The binder, an antibody Fv, covers a surface of helices, strands and loops on a plasmid-related protein from Salinisphaeraceae, where aromatic side chains lie among charged ones.

Target: MRTEEILVERYGAYLTLEQLADMLHREPQSLRTSLNQETNALAPLARLRRKIGRRMYFRAADVAAFMEGEHA

Starting design: VH: QVQLVQSGAEVKKPGSSVKVSCRASGGNFKYSDVSWVRQAPGQGLEWMGGIIVVLDVTHYAQKFQGRVTITADASTSTAYMELSSLRSEDTAVYYCARTADDDDDDDSELAFYLAYWGQGTLVTVSS VL: AIRMTQSPSSVSASVGDRVTITCRASQSVSSWLAWYQQKPGKAPKLLIYSASSLQSGVPSRFSGSGSGTDFTLTISSLQPEDFATYYCQQNFYYPKTFGPGTKVDIK

Predicted complex (target, then binder):
Amino acid sequence: MRTEEILVERYGAYLTLEQLADMLHREPQSLRTSLNQETNALAPLARLRRKIGRRMYFRAADVAAFMEGEHA
Amino acid sequence: QVQLVQSGAEVKKPGSSVKVSCRASGGNFKYSDVSWVRQAPGQGLEWMGGIIVVLDVTHYAQKFQGRVTITADASTSTAYMELSSLRSEDTAVYYCARTADDDDDDDSELAFYLAYWGQGTLVTVSS
Amino acid sequence: AIRMTQSPSSVSASVGDRVTITCRASQSVSSWLAWYQQKPGKAPKLLIYSASSLQSGVPSRFSGSGSGTDFTLTISSLQPEDFATYYCQQNFYYPKTFGPGTKVDIK
């Protein structure tokens, strides 16, 4: 099963910050801090963030692509 | 002041389909999520599925996979749930429920929760 | 799918009593848990969101607590209008499962 399919099955096509933190085994506030620090390895995820109304989401497809390409 | 008004009660035969409508008034329907929740007589609440309206993205509980279709029309502020291949155990009250609208104060977690509920639509499946 | 349980399944109580209802998820749902009140013949009404946040218009005698797998709804001093069935719902994983409900009846 592909990474995107696993994410969609568990969280849906779009993930909240807290769901993304759960997937990464991180505390939500720690992830928020990392996303705001330009030099952090997770900072590129911040550019994938989408605002839809007043809710912030990450597309499962984008997260999957990031995870499959992130091998530092 | 968000109100959800559902279509009227229906009596159906096994094997047929039913389509229940849910018209929203007030608030910003486009930026809400709509869920469909049913309740068989004397039973608890069962989440069937939902739609993120602006994205036209649906998710369904596996139990209803292949039988339920949820849609929304932002131009009329109306959501729909269609359930096919009806059986007697599908007799239930079907509720539409909607997340809180875009509130201009802050990034409220309330926007992810079902704050507004329709009055329910009784669907009776009998031979 | 996340299994939700509630305890007790029913409780008989008097006006003025403190009532506590628990909800347990089969795995952590973080704080993404809601509580609903439903009276016979009526739609459910949202009471608590995000485990402990009180919805607008809900009396302060209602409170929620917990995170992870174990959650509690408390009614500090039961009023006549509080006799109803209470449901928890997790909102962290699909499908967004409800608990089986807890009925609060007049003793």

Residues are numbered sequentially along each chain, not by an antibody convention. All structures and outcomes here are computed, and none is measured. The starting design is the first lead.

Problem. Light-chain Lys96, in CDR-L3, grazes target Gln19. Is the Lys96→Gly variant predicted to retain less affinity than the current lead?

Solution. Yes, it retains less, so the lead stays. Gly96 makes no steady contact, although heavy-chain Val57 now meets target Tyr14. So little contact is lost that a loop loosened by glycine may be the better explanation.

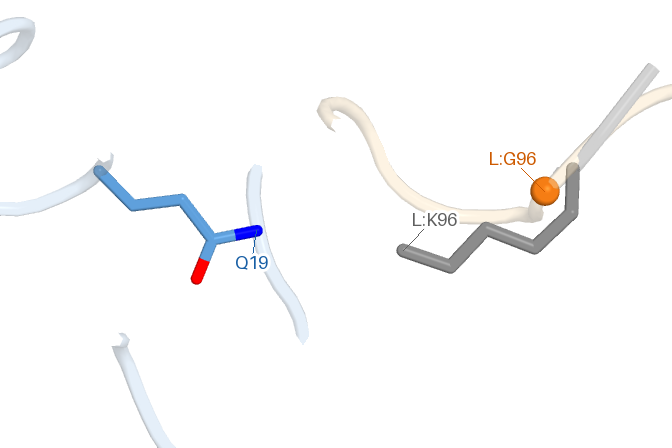
Light-chain Lys96→Gly near target Gln19, with the old side chain gray, the new orange and the target blue. Here and below, any dashes link polar atoms that lie close in one sampled model; the text follows the consensus of the predictions, so the two can differ.

Problem. Heavy-chain Ala111, in CDR-H3, rests against target Arg55 and hydrogen-bonds to it through its backbone. Light-chain Asn91 has no steady contact. How would Ala111→Pro with Asn91→Thr change predicted engagement?

Solution. The pair strengthens it and is carried forward. Neither new residue holds a contact. Heavy-chain Glu109 gains packing and a hydrogen bond at target Leu17, while heavy-chain Phe112 leaves target Thr16 and Tyr57. Proline may favor a useful loop shape, but neither mutation can be credited alone.

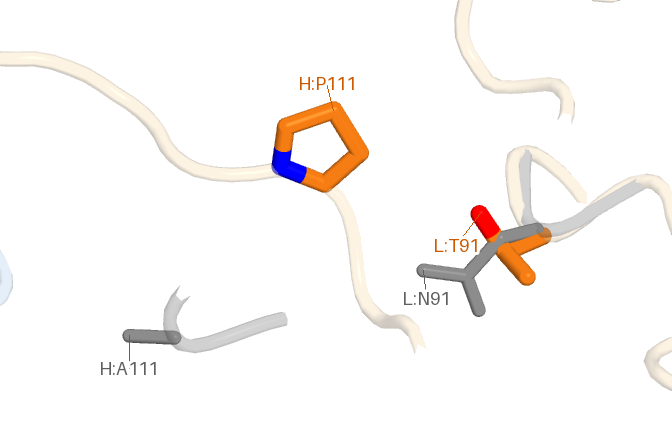
Heavy-chain Ala111→Pro and light-chain Asn91→Thr, with the old binder laid onto the new pose.

Problem. Heavy-chain Leu55, in CDR-H2, lies against target Tyr14 and Ile52. Is Leu55→Pro predicted to bind better, worse or the same?

Solution. About the same, and it is not kept. Proline touches both residues too, suggesting that either nonpolar side chain suits this patch.

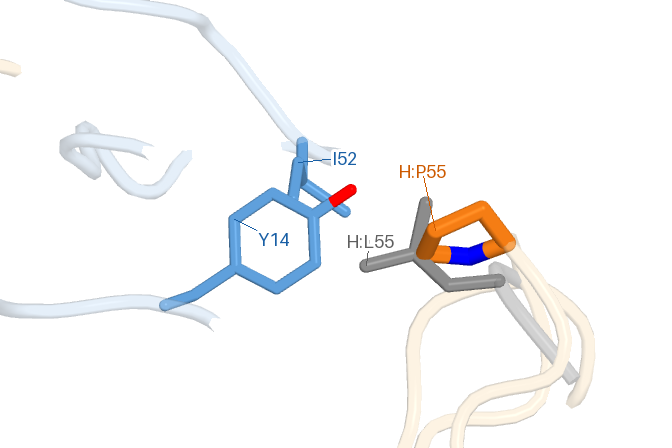
Heavy-chain Leu55→Pro beside target Tyr14 and Ile52.

Problem. Light-chain Tyr93, in CDR-L3, packs against target Arg10 and Tyr11 and hydrogen-bonds to Asp22. Does Tyr93→Ser leave less predicted affinity?

Solution. Yes, far less, and the lead stands. The variant cannot be placed on the target with confidence. Serine keeps a hydroxyl, but probably lacks the reach and ring surface to replace tyrosine.

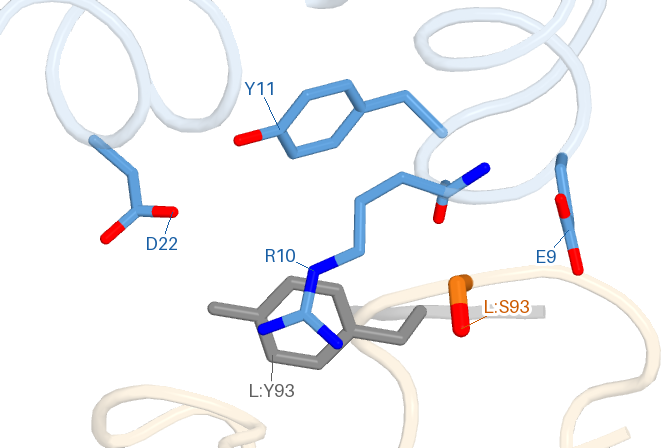
Light-chain Tyr93→Ser with target Glu9, Arg10, Tyr11 and Asp22.

Problem. Heavy-chain Ala100, in CDR-H3, only brushes target Arg55. What would Ala100→Glu do to modelled engagement?

Solution. It leaves engagement essentially unchanged and is dropped. Glutamate finds no steady partner, so a nearby arginine does not guarantee a salt bridge.

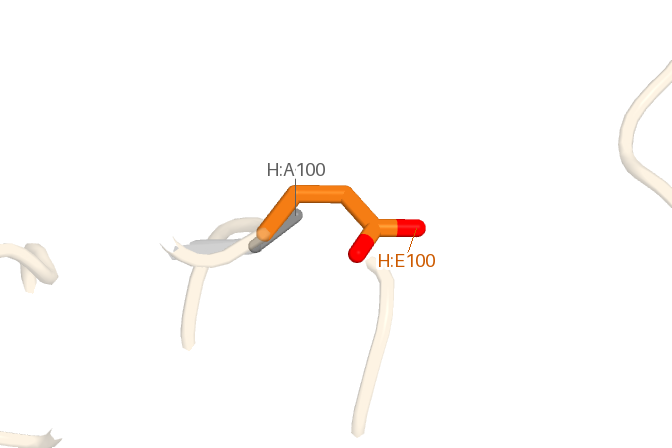
Heavy-chain Ala100→Glu in close-up.

Problem. The backbone of heavy-chain Asp103, in CDR-H3, hydrogen-bonds to target Arg54. Is Asp103→Glu better, worse or the same for predicted binding?

Solution. Much the same, so the lead holds. The pose shifts and Glu103 only skims Arg54. Heavy-chain Asp102 gains a salt bridge to target Arg55 as heavy-chain Glu109 leaves target Leu17, an exchange that may balance out.

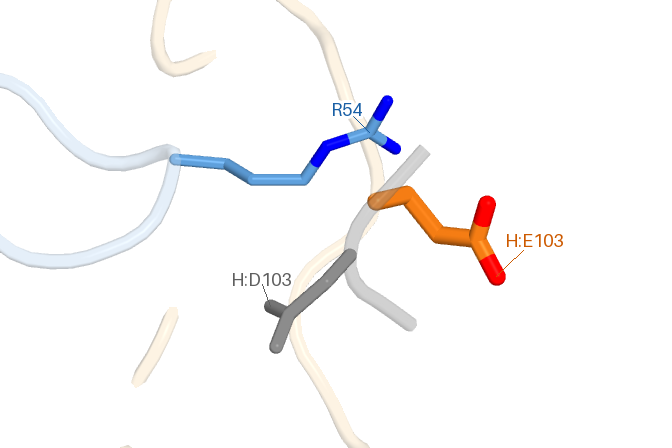
Heavy-chain Asp103→Glu near target Arg54, with the old binder laid onto the new pose.

Problem. Heavy-chain Val54 and Phe112 lightly touch target Ile52 and Arg55, respectively. Is less affinity expected with Val54→Phe and Phe112→Ser?

Solution. Yes, and both are discarded. Neither replacement contacts the target steadily. Heavy-chain Asp102 and Pro111 pick up target Arg55, while heavy-chain Glu109 loses target Leu17. Added bulk in CDR-H2 or lost aromatic support in CDR-H3 could be responsible.

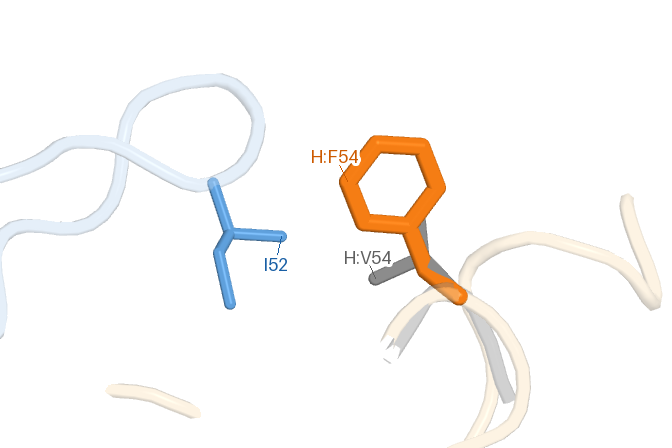
Heavy-chain Val54→Phe, one of the two mutations, near target Ile52.

Problem. Light-chain Gln27, in CDR-L1, just reaches target Arg10. How would Gln27→His alter computed engagement?

Solution. It makes no clear difference and is not adopted. Histidine loses that faint contact, so the position seems peripheral. Elsewhere, heavy-chain Asp102 bridges to target Arg55, and heavy-chain Glu109 stops packing against target Leu17.

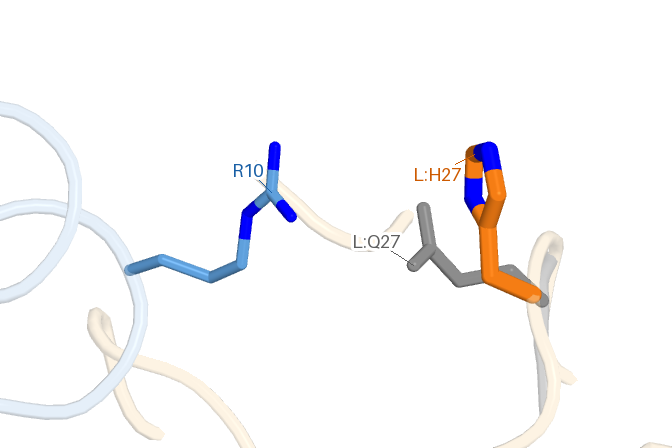
Light-chain Gln27→His near target Arg10.

Problem. In CDR-H2, heavy-chain Leu55 covers target Tyr14 and Ile52, while heavy-chain Thr58 has no steady contact. Is Leu55→Pro with Thr58→Pro predicted to be better, worse or the same?

Solution. Better, and this becomes the lead. Pro55 keeps both contacts and Pro58 makes none. Heavy-chain Asp102 and Asp104 form salt bridges with target Arg55 and Arg54, respectively. Leu55→Pro was neutral alone, which points to Pro58 or the combination, perhaps through a stiffer loop.

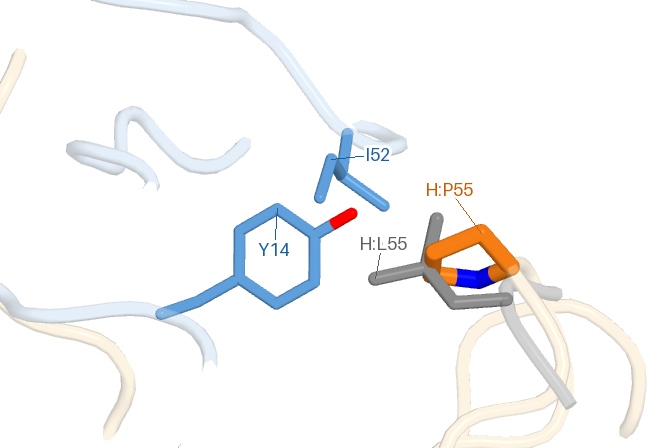
Heavy-chain Leu55→Pro, one of the two mutations, beside target Tyr14 and Ile52.

Problem. Heavy-chain Pro111 now grazes target Arg55, and light-chain Thr91 holds no contact. Do Pro111→Ala and Thr91→Asn, which restore the starting residues, leave less predicted affinity?

Solution. Yes, so proline and threonine stay. Ala111 packs against Arg55, and heavy-chain Tyr31, Asp103 and Phe112 gain contacts, but the salt bridge from heavy-chain Asp107 to target Arg32 disappears. That loss may matter, and the result again supports the pair without separating its members.

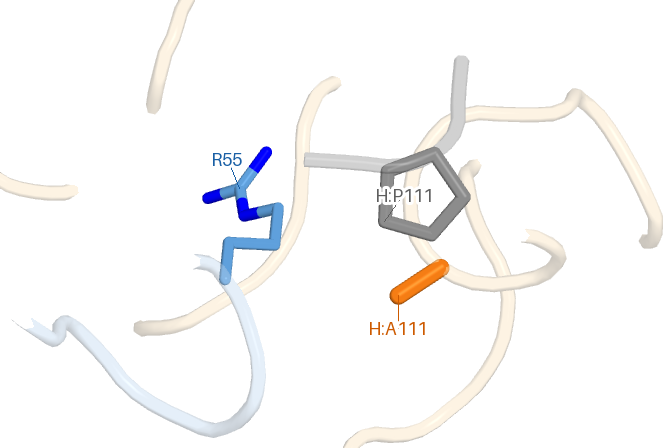
Heavy-chain Pro111→Ala near target Arg55, with the old binder laid onto the new pose.

Problem. Light-chain Tyr93 still lies against target Arg10 and Tyr11 and bonds to Asp22. How would Tyr93→His change predicted engagement?

Solution. It weakens engagement greatly and is rejected. Histidine keeps both packing partners and hydrogen-bonds to Arg10, but misses Asp22. Taken with the serine step, this suggests that the site needs tyrosine's large ring and far-reaching hydroxyl together.

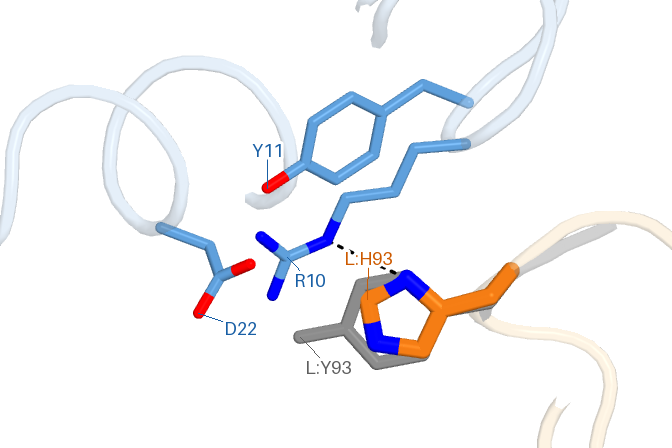
Light-chain Tyr93→His with target Arg10, Tyr11 and Asp22.

Problem. Heavy-chain Asp103 brushes target Arg54, while heavy-chain Asp104 packs against it and forms a salt bridge. Is Asp103→Arg with Asp104→Thr expected to bind better, worse or the same?

Solution. Worse, and the lead is retained. Arg103 lies against target Arg54, and Thr104 only skims Arg54 and Arg55. Removing two acids and adding a positive charge probably suits these arginines poorly, though each mutation's share is unknown.

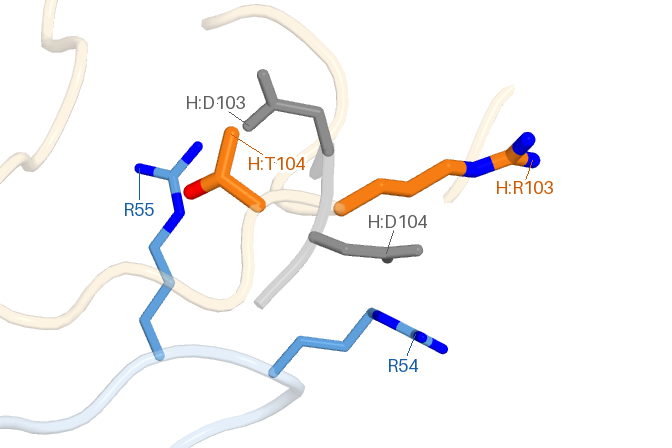
Heavy-chain Asp103→Arg and Asp104→Thr by target Arg54 and Arg55.

Problem. Heavy-chain Leu110, in CDR-H3, packs against target Arg55 and Tyr57. Does Leu110→Asp retain less predicted affinity?

Solution. No, it holds more and takes the lead. Asp110 makes only glancing contact with Arg55, while heavy-chain Tyr31 gains target Ile52 and heavy-chain Pro111 gains target Thr16. The smaller, acidic residue may let the loop settle closer to this positive patch.

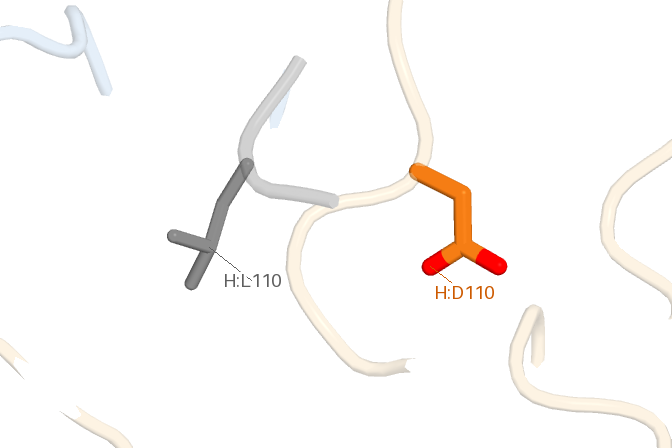
Heavy-chain Leu110→Asp, with the old binder laid onto the new pose.

Problem. Neither heavy-chain Asp33, in CDR-H1, nor light-chain Ser53, in CDR-L2, steadily touches the target in the current lead. How would Asp33→Asn with Ser53→Thr affect modelled engagement?

Solution. Engagement stays about level, and neither is kept. Both replacements remain out of contact. Asp33 bridges to target Arg55 in the starting design, but its charge now appears dispensable.

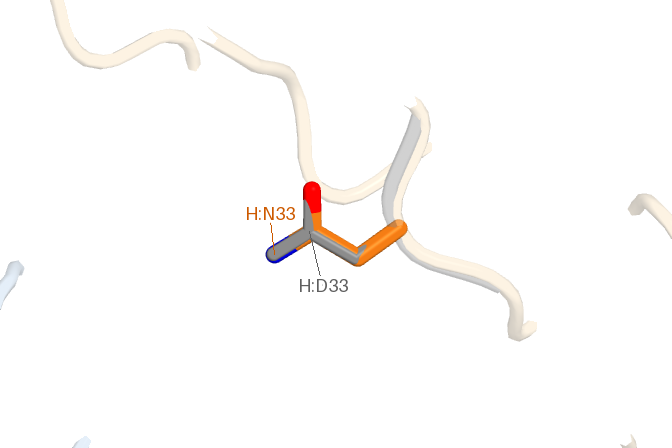
Heavy-chain Asp33→Asn, one of the two mutations, in close-up.

Problem. Heavy-chain Glu109 now hydrogen-bonds to target Arg55 through its backbone, and light-chain Ser53 makes no contact. Is Glu109→Ser with Ser53→Thr predicted to be better, worse or the same?

Solution. About the same, so the lead is unchanged. Ser109 keeps the backbone bond and adds another hydrogen bond to Arg55, while Thr53 stays clear. A backbone contact plausibly tolerates different side chains.

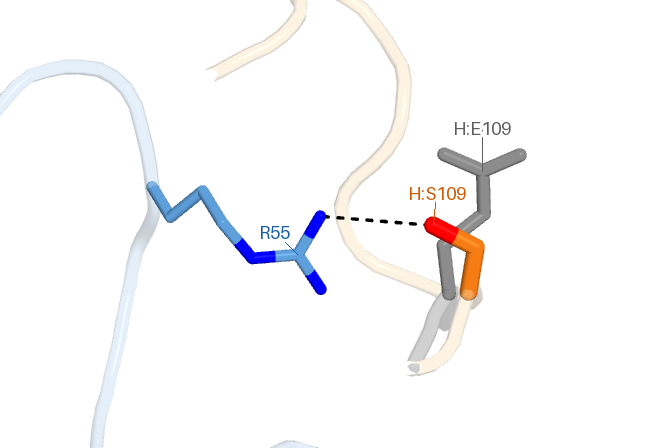
Heavy-chain Glu109→Ser beside target Arg55.

The best design carries heavy-chain Leu55→Pro, Thr58→Pro, Leu110→Asp and Ala111→Pro, plus light-chain Asn91→Thr. It is predicted to bind far better than the start, with a confidently modelled interface.

Final design: VH: QVQLVQSGAEVKKPGSSVKVSCRASGGNFKYSDVSWVRQAPGQGLEWMGGIIVVPDVPHYAQKFQGRVTITADASTSTAYMELSSLRSEDTAVYYCARTADDDDDDDSEDPFYLAYWGQGTLVTVSS VL: AIRMTQSPSSVSASVGDRVTITCRASQSVSSWLAWYQQKPGKAPKLLIYSASSLQSGVPSRFSGSGSGTDFTLTISSLQPEDFATYYCQQTFYYPKTFGPGTKVDIK

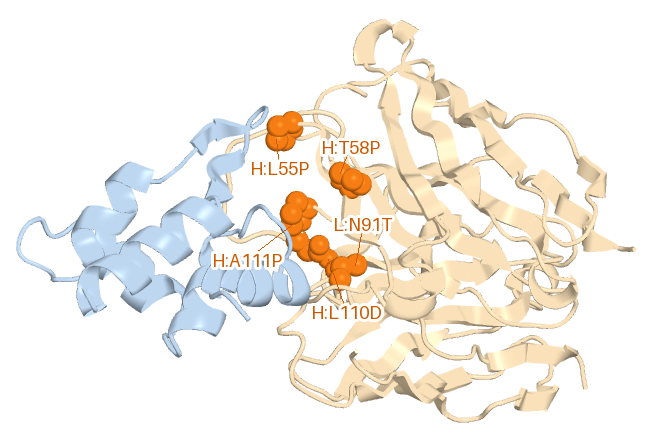
The final complex, with the target pale blue, the binder pale orange and the changed side chains as orange spheres.

Against this target, the predictions favor light-chain aromatics on the helical side. Tyr93 spans target Arg10, Tyr11 and Asp22. Trp32 and Phe92 cover target Glu18 and Gln19, and Tyr94 meets target Tyr11 and Gly12, although these three light-chain positions are never varied.

On the heavy chain, they favor an acidic CDR-H3, with Asp102 paired to target Arg55, Asp107 paired to target Arg32, and aspartate over leucine at position 110. Nonpolar surface at heavy-chain position 55 suits target Tyr14, while heavy-chain Tyr31 covers target Ile52 and Gly53 and heavy-chain His59 bonds to the backbone of target Ala13. Heavy-chain Pro58 and Pro111 are favored along with their companion mutations.

The predictions argue against serine or histidine at light-chain position 93, glycine at light-chain position 96, heavy-chain Val54→Phe combined with Phe112→Ser, and trading the acids facing target Arg54 for arginine and threonine.